The target was a SAM-dependent methyltransferase from Streptomycetaceae.

Target sequence: MAQRADASARVAYVDNDPIVLTHARALMSGSGHGATTVTQADLRDPEAILAAPGVRDLLDFSRPVALMLVAVLHFIGGDQDPQGIVKRLLEALPGGSYLILTHGTGDTLPQDLAQRAEQSYDQAAAHLHLRPRQEVERFFGGGELLEPGLVLAPFWRPDGPLAADAERLGIYAGVARY

Starting minibinder sequence: VIVLVEPDDLEEAVDKLKRIIRAVAFAFYIFLKELEEKEDTEDEEEEEEEDREEPYKFFKIAIKKIIAYIISHQ

Here is the predicted structure of the unmutated complex.
């Protein structure tokens, strides 16, 4: 009855960038990794993510799921309702599920550097939208933040001493349970 | 990058999470350092609009590649 522990985790990888998808497919097909799918979908359309065969058919949504929104929300501007996007994704998950989230911030950056980072953009993507800790925390909604809470990423359960400039990394990280 | 995982053991997944979180932080740090270095040089004033966007494109692509690598090799 414990043989299911030998199976690798089931992983649905979702990204809207075709260049990234090509690399992800090459890496995952050659790795011997467990059941992994790669799906092209846009975070701004959470229903498409949830309906995609690579997500819907791979994962059993009657069991806990870990949703990772890693370095993606900061490309979604406030006019695109990022709070609503995250809420919709979380509503599809059963109790006991997790949200892992990272987000760019200007809280620890010189003001001119933060402005230059936000003014950067590419041809097909939205700007980088840095958010303060308070706004990033709201994405978790009613979830219980795991120790140490929402912190700059190097401080999230570090393995050893932190570098002297760790506070200037400009990325929050947090994990919540629901 | 959006990843949905049906974990078989949360404690084993935590090590992978820590590696992903650290990789994202490091990639963002490199992006910011490149922005600072370009501001400090006259080369920034001579660059075309496409060249000014290059660090941002690298940042987006590098993060996504690093995450895919971590997911595929653990």

All structures and outcomes described here were computed rather than measured.

When V to M at position 1 of the binder was modeled, the stability of the complex was essentially unaffected. Both residues, at the start of the binder's strand, packed on target Y13 and made a backbone hydrogen bond with target V70. The longer side chain found no new partner, and V was retained.

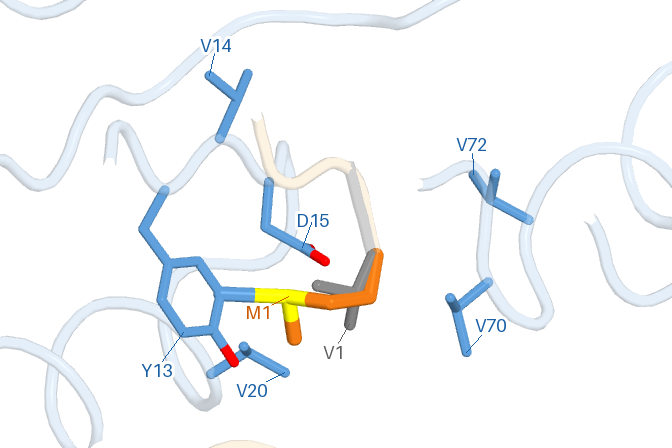
V to M at position 1, with the old side chain gray, the new one orange, and target residues, including Y13 and V70, blue. In every panel, a dashed line is a polar contact in that particular model; only those that persist from model to model count as bonds in the text.

With H to R at position 73, affinity was estimated to be close to that of the best design so far. In this terminal loop, H only grazed target L27 and R only grazed target H33, so little seemed at stake. The substitution was not kept.

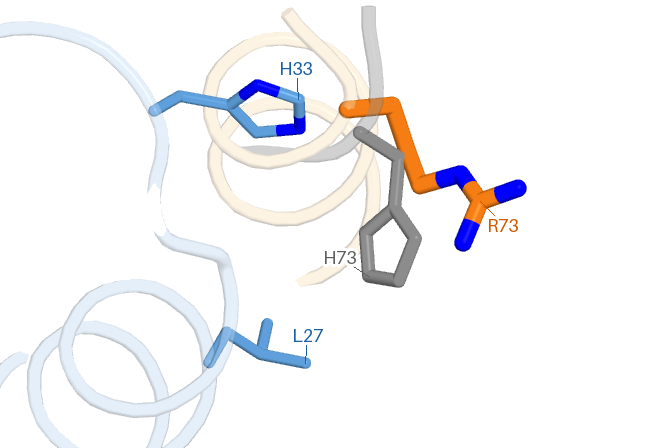
H to R at position 73, with target L27 and H33.

The next candidate carried F to W at position 28, in the first helix. Predicted binding was enhanced, and it became the best design so far. F had packed on target L128, L169, G170 and I171. W gave up L128, kept the others, reached target H74 and G104, and hydrogen-bonded to the backbone of L169 and G170. An indole offers a broader face than a phenyl ring, plus an NH donor, which probably suited a site with both nonpolar surface and accessible backbone.

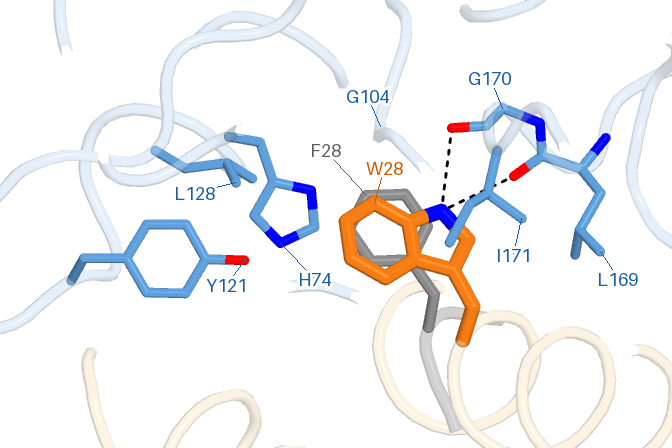
F to W at position 28, with target H74, G104, L169, G170 and I171.

Together, L to F at position 4, E to Q at position 6 and R to Q at position 22 seemed to enhance predicted affinity, and all were carried forward. On the strand, L4 had packed on target L59, V65 and L67; F extended into a wider hydrophobic pocket that included target A12, V14, I49, L50, V55 and L93. Binder Q6 surrendered a salt bridge with target R63 but hydrogen-bonded to the backbone of target D60, R63 and P64. In the first helix, Q22 likewise traded a salt bridge with target D159 for bonds to the backbone of target A153, P154 and W156. Fuller packing and amides able to both donate and accept hydrogen bonds were plausible benefits, but their shares could not be separated.

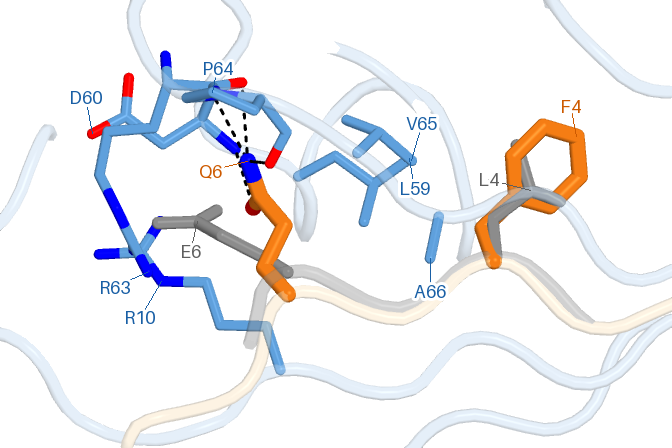
L to F at position 4 and E to Q at position 6, with target R10, L59, D60, R63, P64 and V65.

In the modeled complex, a candidate with E to R at position 53, Y to F at position 56 and K to L at position 64 bound less favorably than the best design so far and was set aside. All three lay in the second helix. R53 lost the contact with target Y121. F56 still packed on target F75 and L128 but, lacking a hydroxyl, lost hydrogen bonds to target H74 and the A71 backbone. L64 gained nonpolar contacts at the expense of a salt bridge with target D15. The lost polar bonds may have outweighed the added packing.

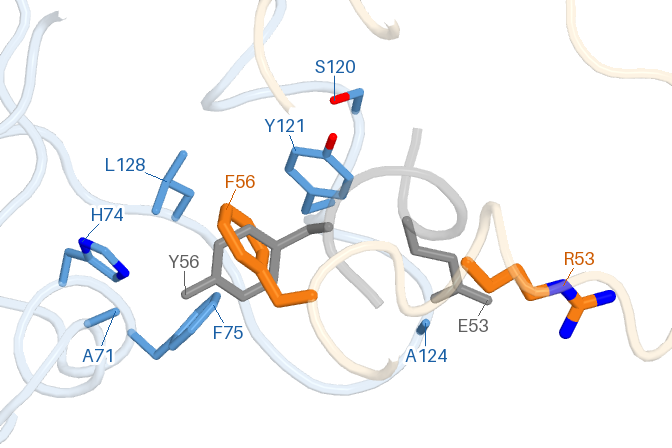
Y to F at position 56 and E to R at position 53, with target A71, H74, F75, Y121 and L128.

R to V at position 52, K to R at position 57 and Q to N at position 74 were jointly predicted to be affinity-neutral and were not adopted. None of the original residues had a lasting contact with the target, and among the replacements only R57 brushed it, at D17 and I19.

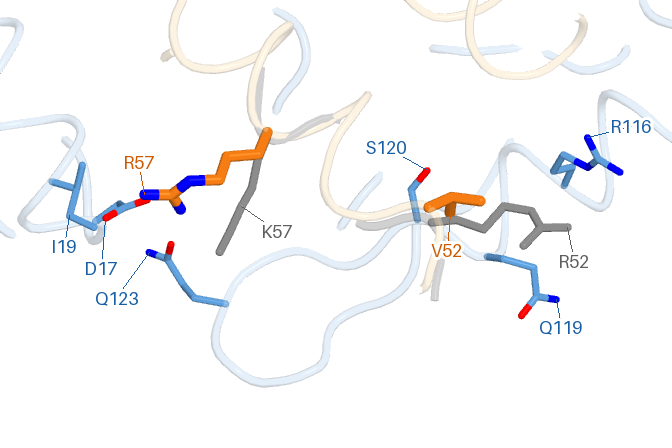
K to R at position 57 and R to V at position 52, with target D17, I19, R116 and Q119.

When L to V at position 35 was modeled, the complex was destabilized, so L stayed. L had packed on L113 and A117 of a target helix; V touched L113 and R116 but no longer A117. Its shorter reach may explain the result, as may the poorer fit of a β-branched residue in the binder's helix.

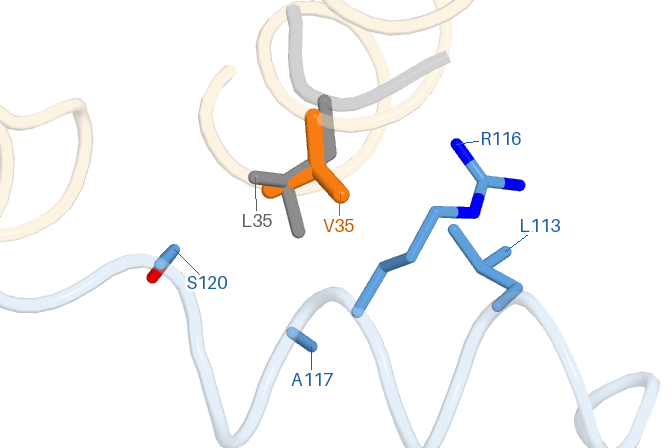
L to V at position 35, with target L113, R116 and A117.

Affinity with K to V at position 60 was estimated to be lower than that of the best design so far, and the candidate was dropped. K had formed a salt bridge from the second helix to target D122. Short and uncharged, V made no persistent contact, suggesting that a long cationic side chain mattered here.

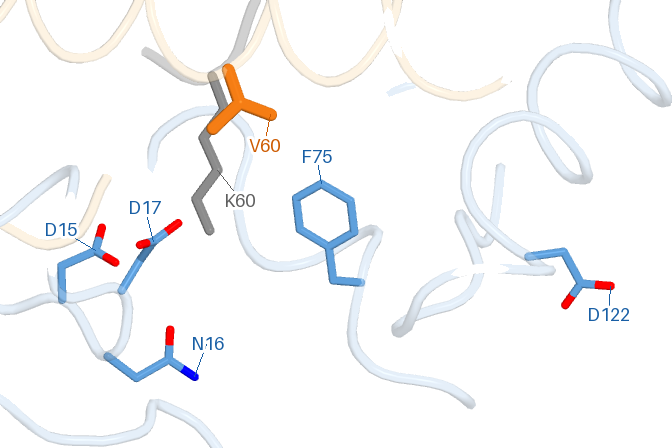
K to V at position 60, with target D15, D17 and D122.

K to R at position 60 was examined next. Predicted binding was about the same, and K remained. R paired with target D15 instead of D122. Set beside the V result, this implied that a salt bridge was useful but that either acidic partner could serve.

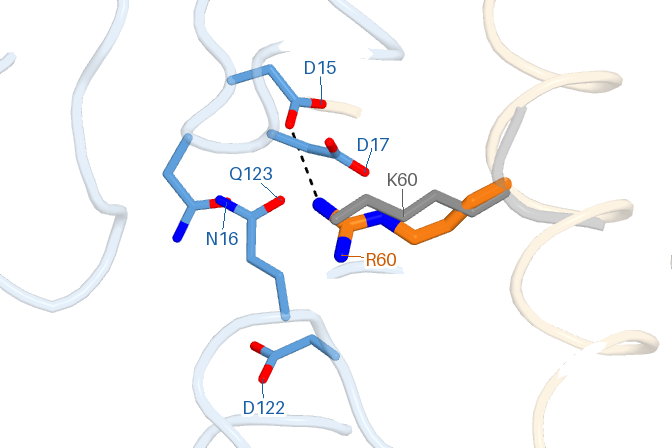
K to R at position 60, with target D15, D17 and D122.

V to A at position 3, D to N at position 8 and S to F at position 72 together seemed to diminish predicted affinity and were discarded. Binder A3 kept its contacts with target Y13 and M68, N8 added hydrogen bonds to target A5 and S8, and F72 packed on target V11, Y13, M28 and T36, where S had barely reached the target. These gains did not explain the decline, although alanine's small size and weak strand preference might have contributed.

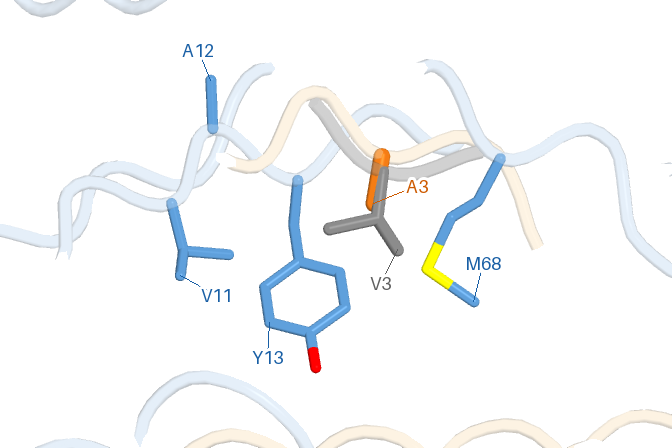
V to A at position 3, with target V11, Y13 and M68.

Combining V to A at position 3 with K to R at positions 57 and 60 gave a candidate computed to bind less favorably than the best design so far, which stood. Binder R57 formed a salt bridge with target D17, and R60 left target D122 for D15 and D17. Binder A3 kept its partners, but neighboring F4 lost its packing on target V14. Both arginines had been tolerated before, so suspicion fell on the alanine, though it was never tried alone.

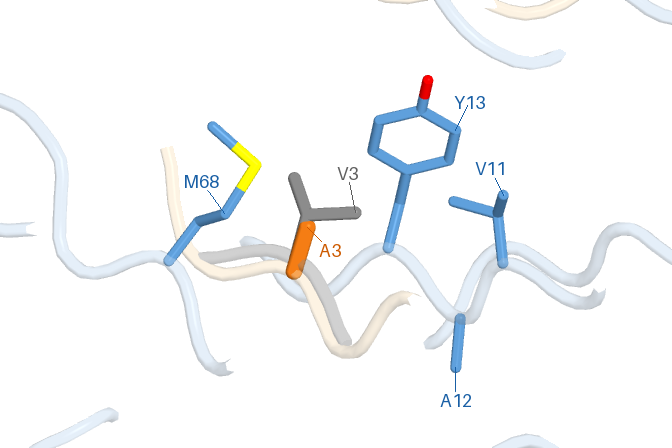
V to A at position 3, with target V11, A12, Y13 and M68.

I to L at position 21, L to M at position 32 and E to K at position 39 amounted to an affinity-neutral change in the prediction and were not retained. Along the first helix, L21 kept target W156 and A173 but lost A153, while M32 settled on target L109 and L113, which L had only skimmed. K39 exchanged a salt bridge with target R116 for one with target D112, formerly a nearby like charge. Gains and losses may have canceled.

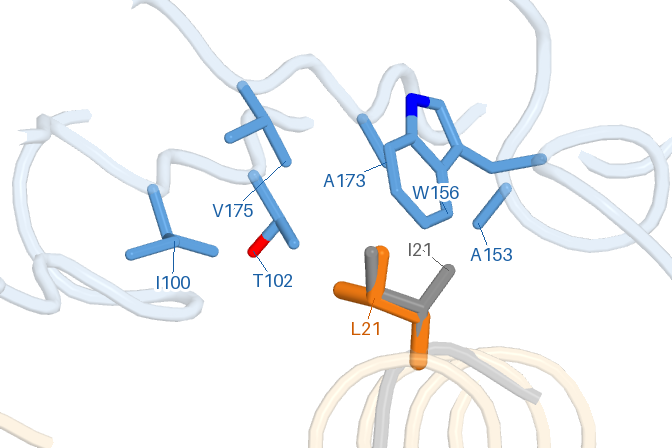
I to L at position 21, with target A153, W156 and A173.

Modeling E to K at position 49 left the complex about as stable as before, and E was kept. Neither residue at this loop position held on to the target, which probably made the charge reversal immaterial.

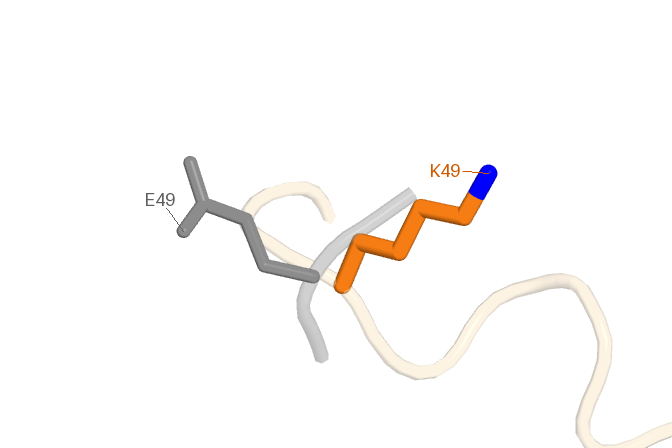
E to K at position 49, with no target residue near enough to be drawn.

For D to E at position 8, estimated affinity was close to that of the best design so far, which was left unchanged. In the loop after the binder's strand, D had touched target S8 and A9, whereas E touched only S8. The contact with A9 appeared dispensable.

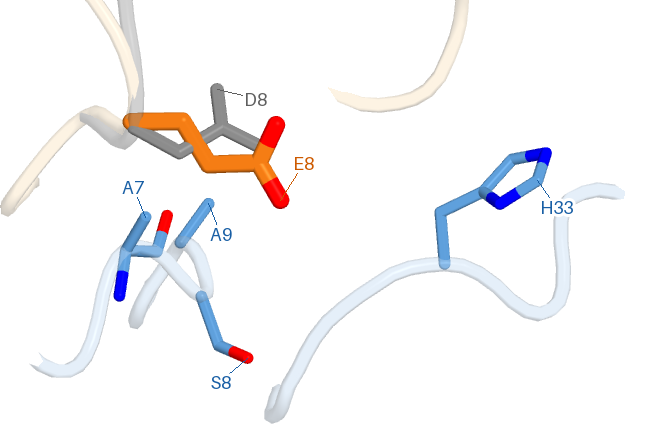
D to E at position 8, with target S8 and A9.

Another candidate joined L to I at position 32, R to E at position 52 and F to M at position 59. Predicted binding was diminished, and it was passed over. Position 32 remained marginal and position 52 remained out of contact. In the second helix, M59 lost the packing that F had made on target A71, and binder Y56 lost target L128. The aromatic ring may have supported this patch, but its effect was not isolated.

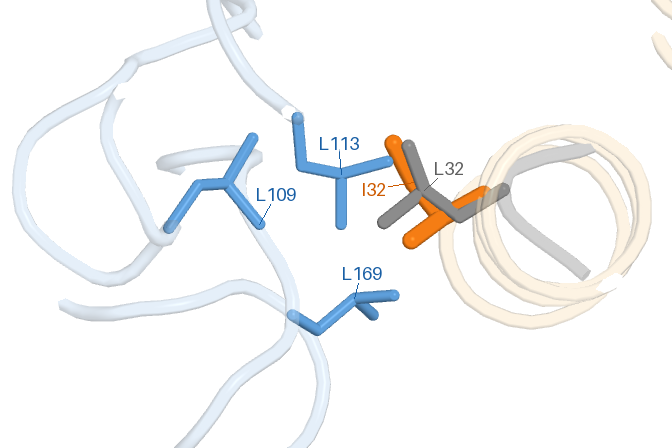
L to I at position 32, with target L109, L113 and L169.

D to L at position 51, R to L at position 52 and K to R at position 60 seemed to lower predicted affinity and went no further. The loop, previously free of the target here, now brushed target R116 and packed on target Q119 and S120, while binder R60 switched from target D122 to D17. Meanwhile, binder Y56 lost its hydrogen bonds to target A71 and H74. Since R60 alone had been neutral, the leucines or the combination may have disturbed the second helix.

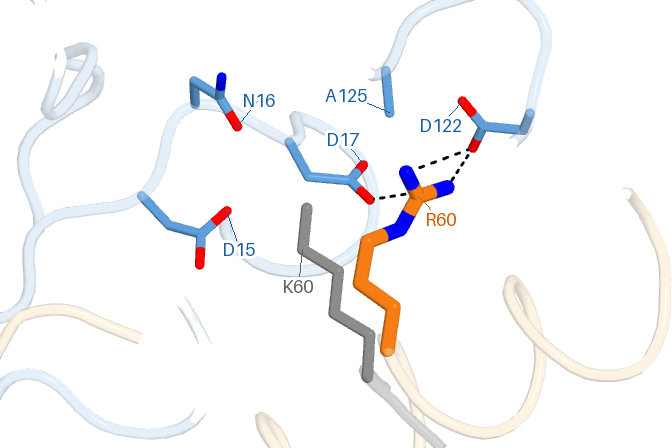
K to R at position 60, with target D15, D17 and D122.

In the modeled complex, K to M at position 18 gave less favorable binding than the best design so far, so K was retained. Both side chains reached from the first helix to pack on target W156 and R157, but only K formed a salt bridge with target D159. With that packing preserved, the missing charge was the likeliest cause.

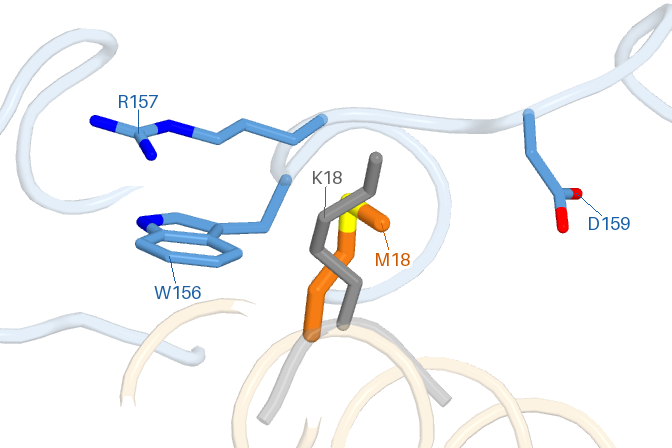
K to M at position 18, with target W156, R157 and D159.

I to V at position 2, L to N at position 17 and E to Q at position 36 were together predicted to reduce affinity and were not taken up. The shorter V2 kept target V14, L43 and L69 but lost V72. In the first helix, N17 placed a polar amide against hydrophobic target I100, and Q36 still touched target L113. Poorer nonpolar packing was a reasonable explanation, though no single substitution could be blamed.

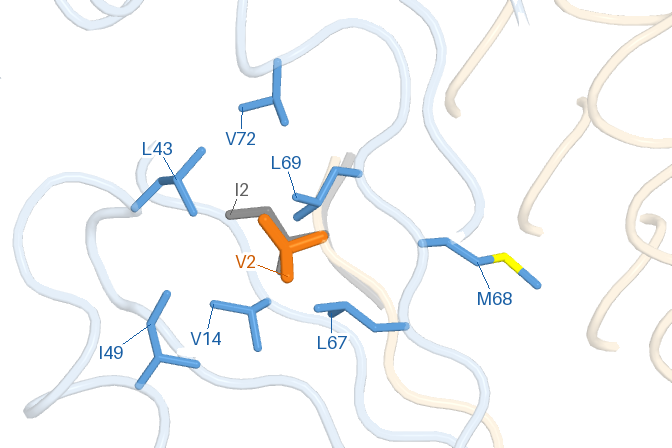
I to V at position 2, with target V14, L43, L69 and V72.

The best design overall carried F to W at position 28, L to F at position 4, E to Q at position 6 and R to Q at position 22. It was predicted to bind far better than the starting design, with a confidently modeled interface.

Final sequence: VIVFVQPDDLEEAVDKLKRIIQAVAFAWYIFLKELEEKEDTEDEEEEEEEDREEPYKFFKIAIKKIIAYIISHQ

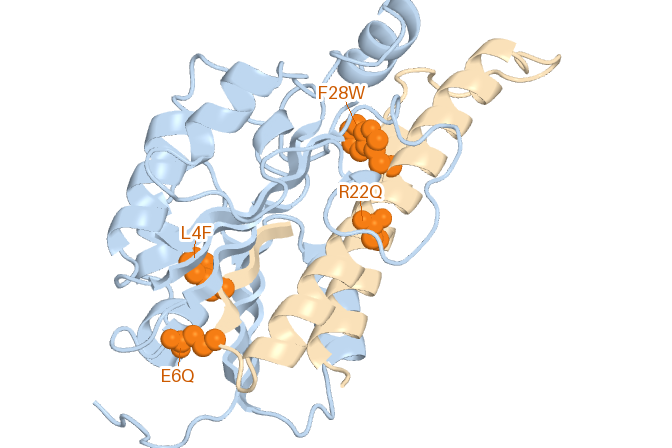
The final complex, with the target pale blue, the binder pale orange, and side chains that differ from the start as orange spheres.

For this target, the predictions favored a binder strand paired through its backbone with target R10 to V14 on one side and A66 to V70 on the other. Its preferred side chains were I at position 2, V at 3, F at 4 in the hydrophobic pocket, and Q at 6 against target backbone, though each was assessed only in combination.

In the first helix, the clearest preferences were W at position 28 against target L169 to I171, K at 18 beside target D159, and L at 35 against target L113 and A117. Grouped substitutions also supported L at 17 and Q at 22. The second helix favored K or R at position 60 and, less certainly, Y at 56 bonded to target A71 and H74, F at 59, and K at 64 beside target D15.

The predictions argued against shortening packed hydrophobic side chains, neutralizing binder positions 18 or 60, and disturbing the hydrogen bonds of binder Y56. Substitutions at peripheral binder positions such as 8, 49 and 73 brought no predicted benefit.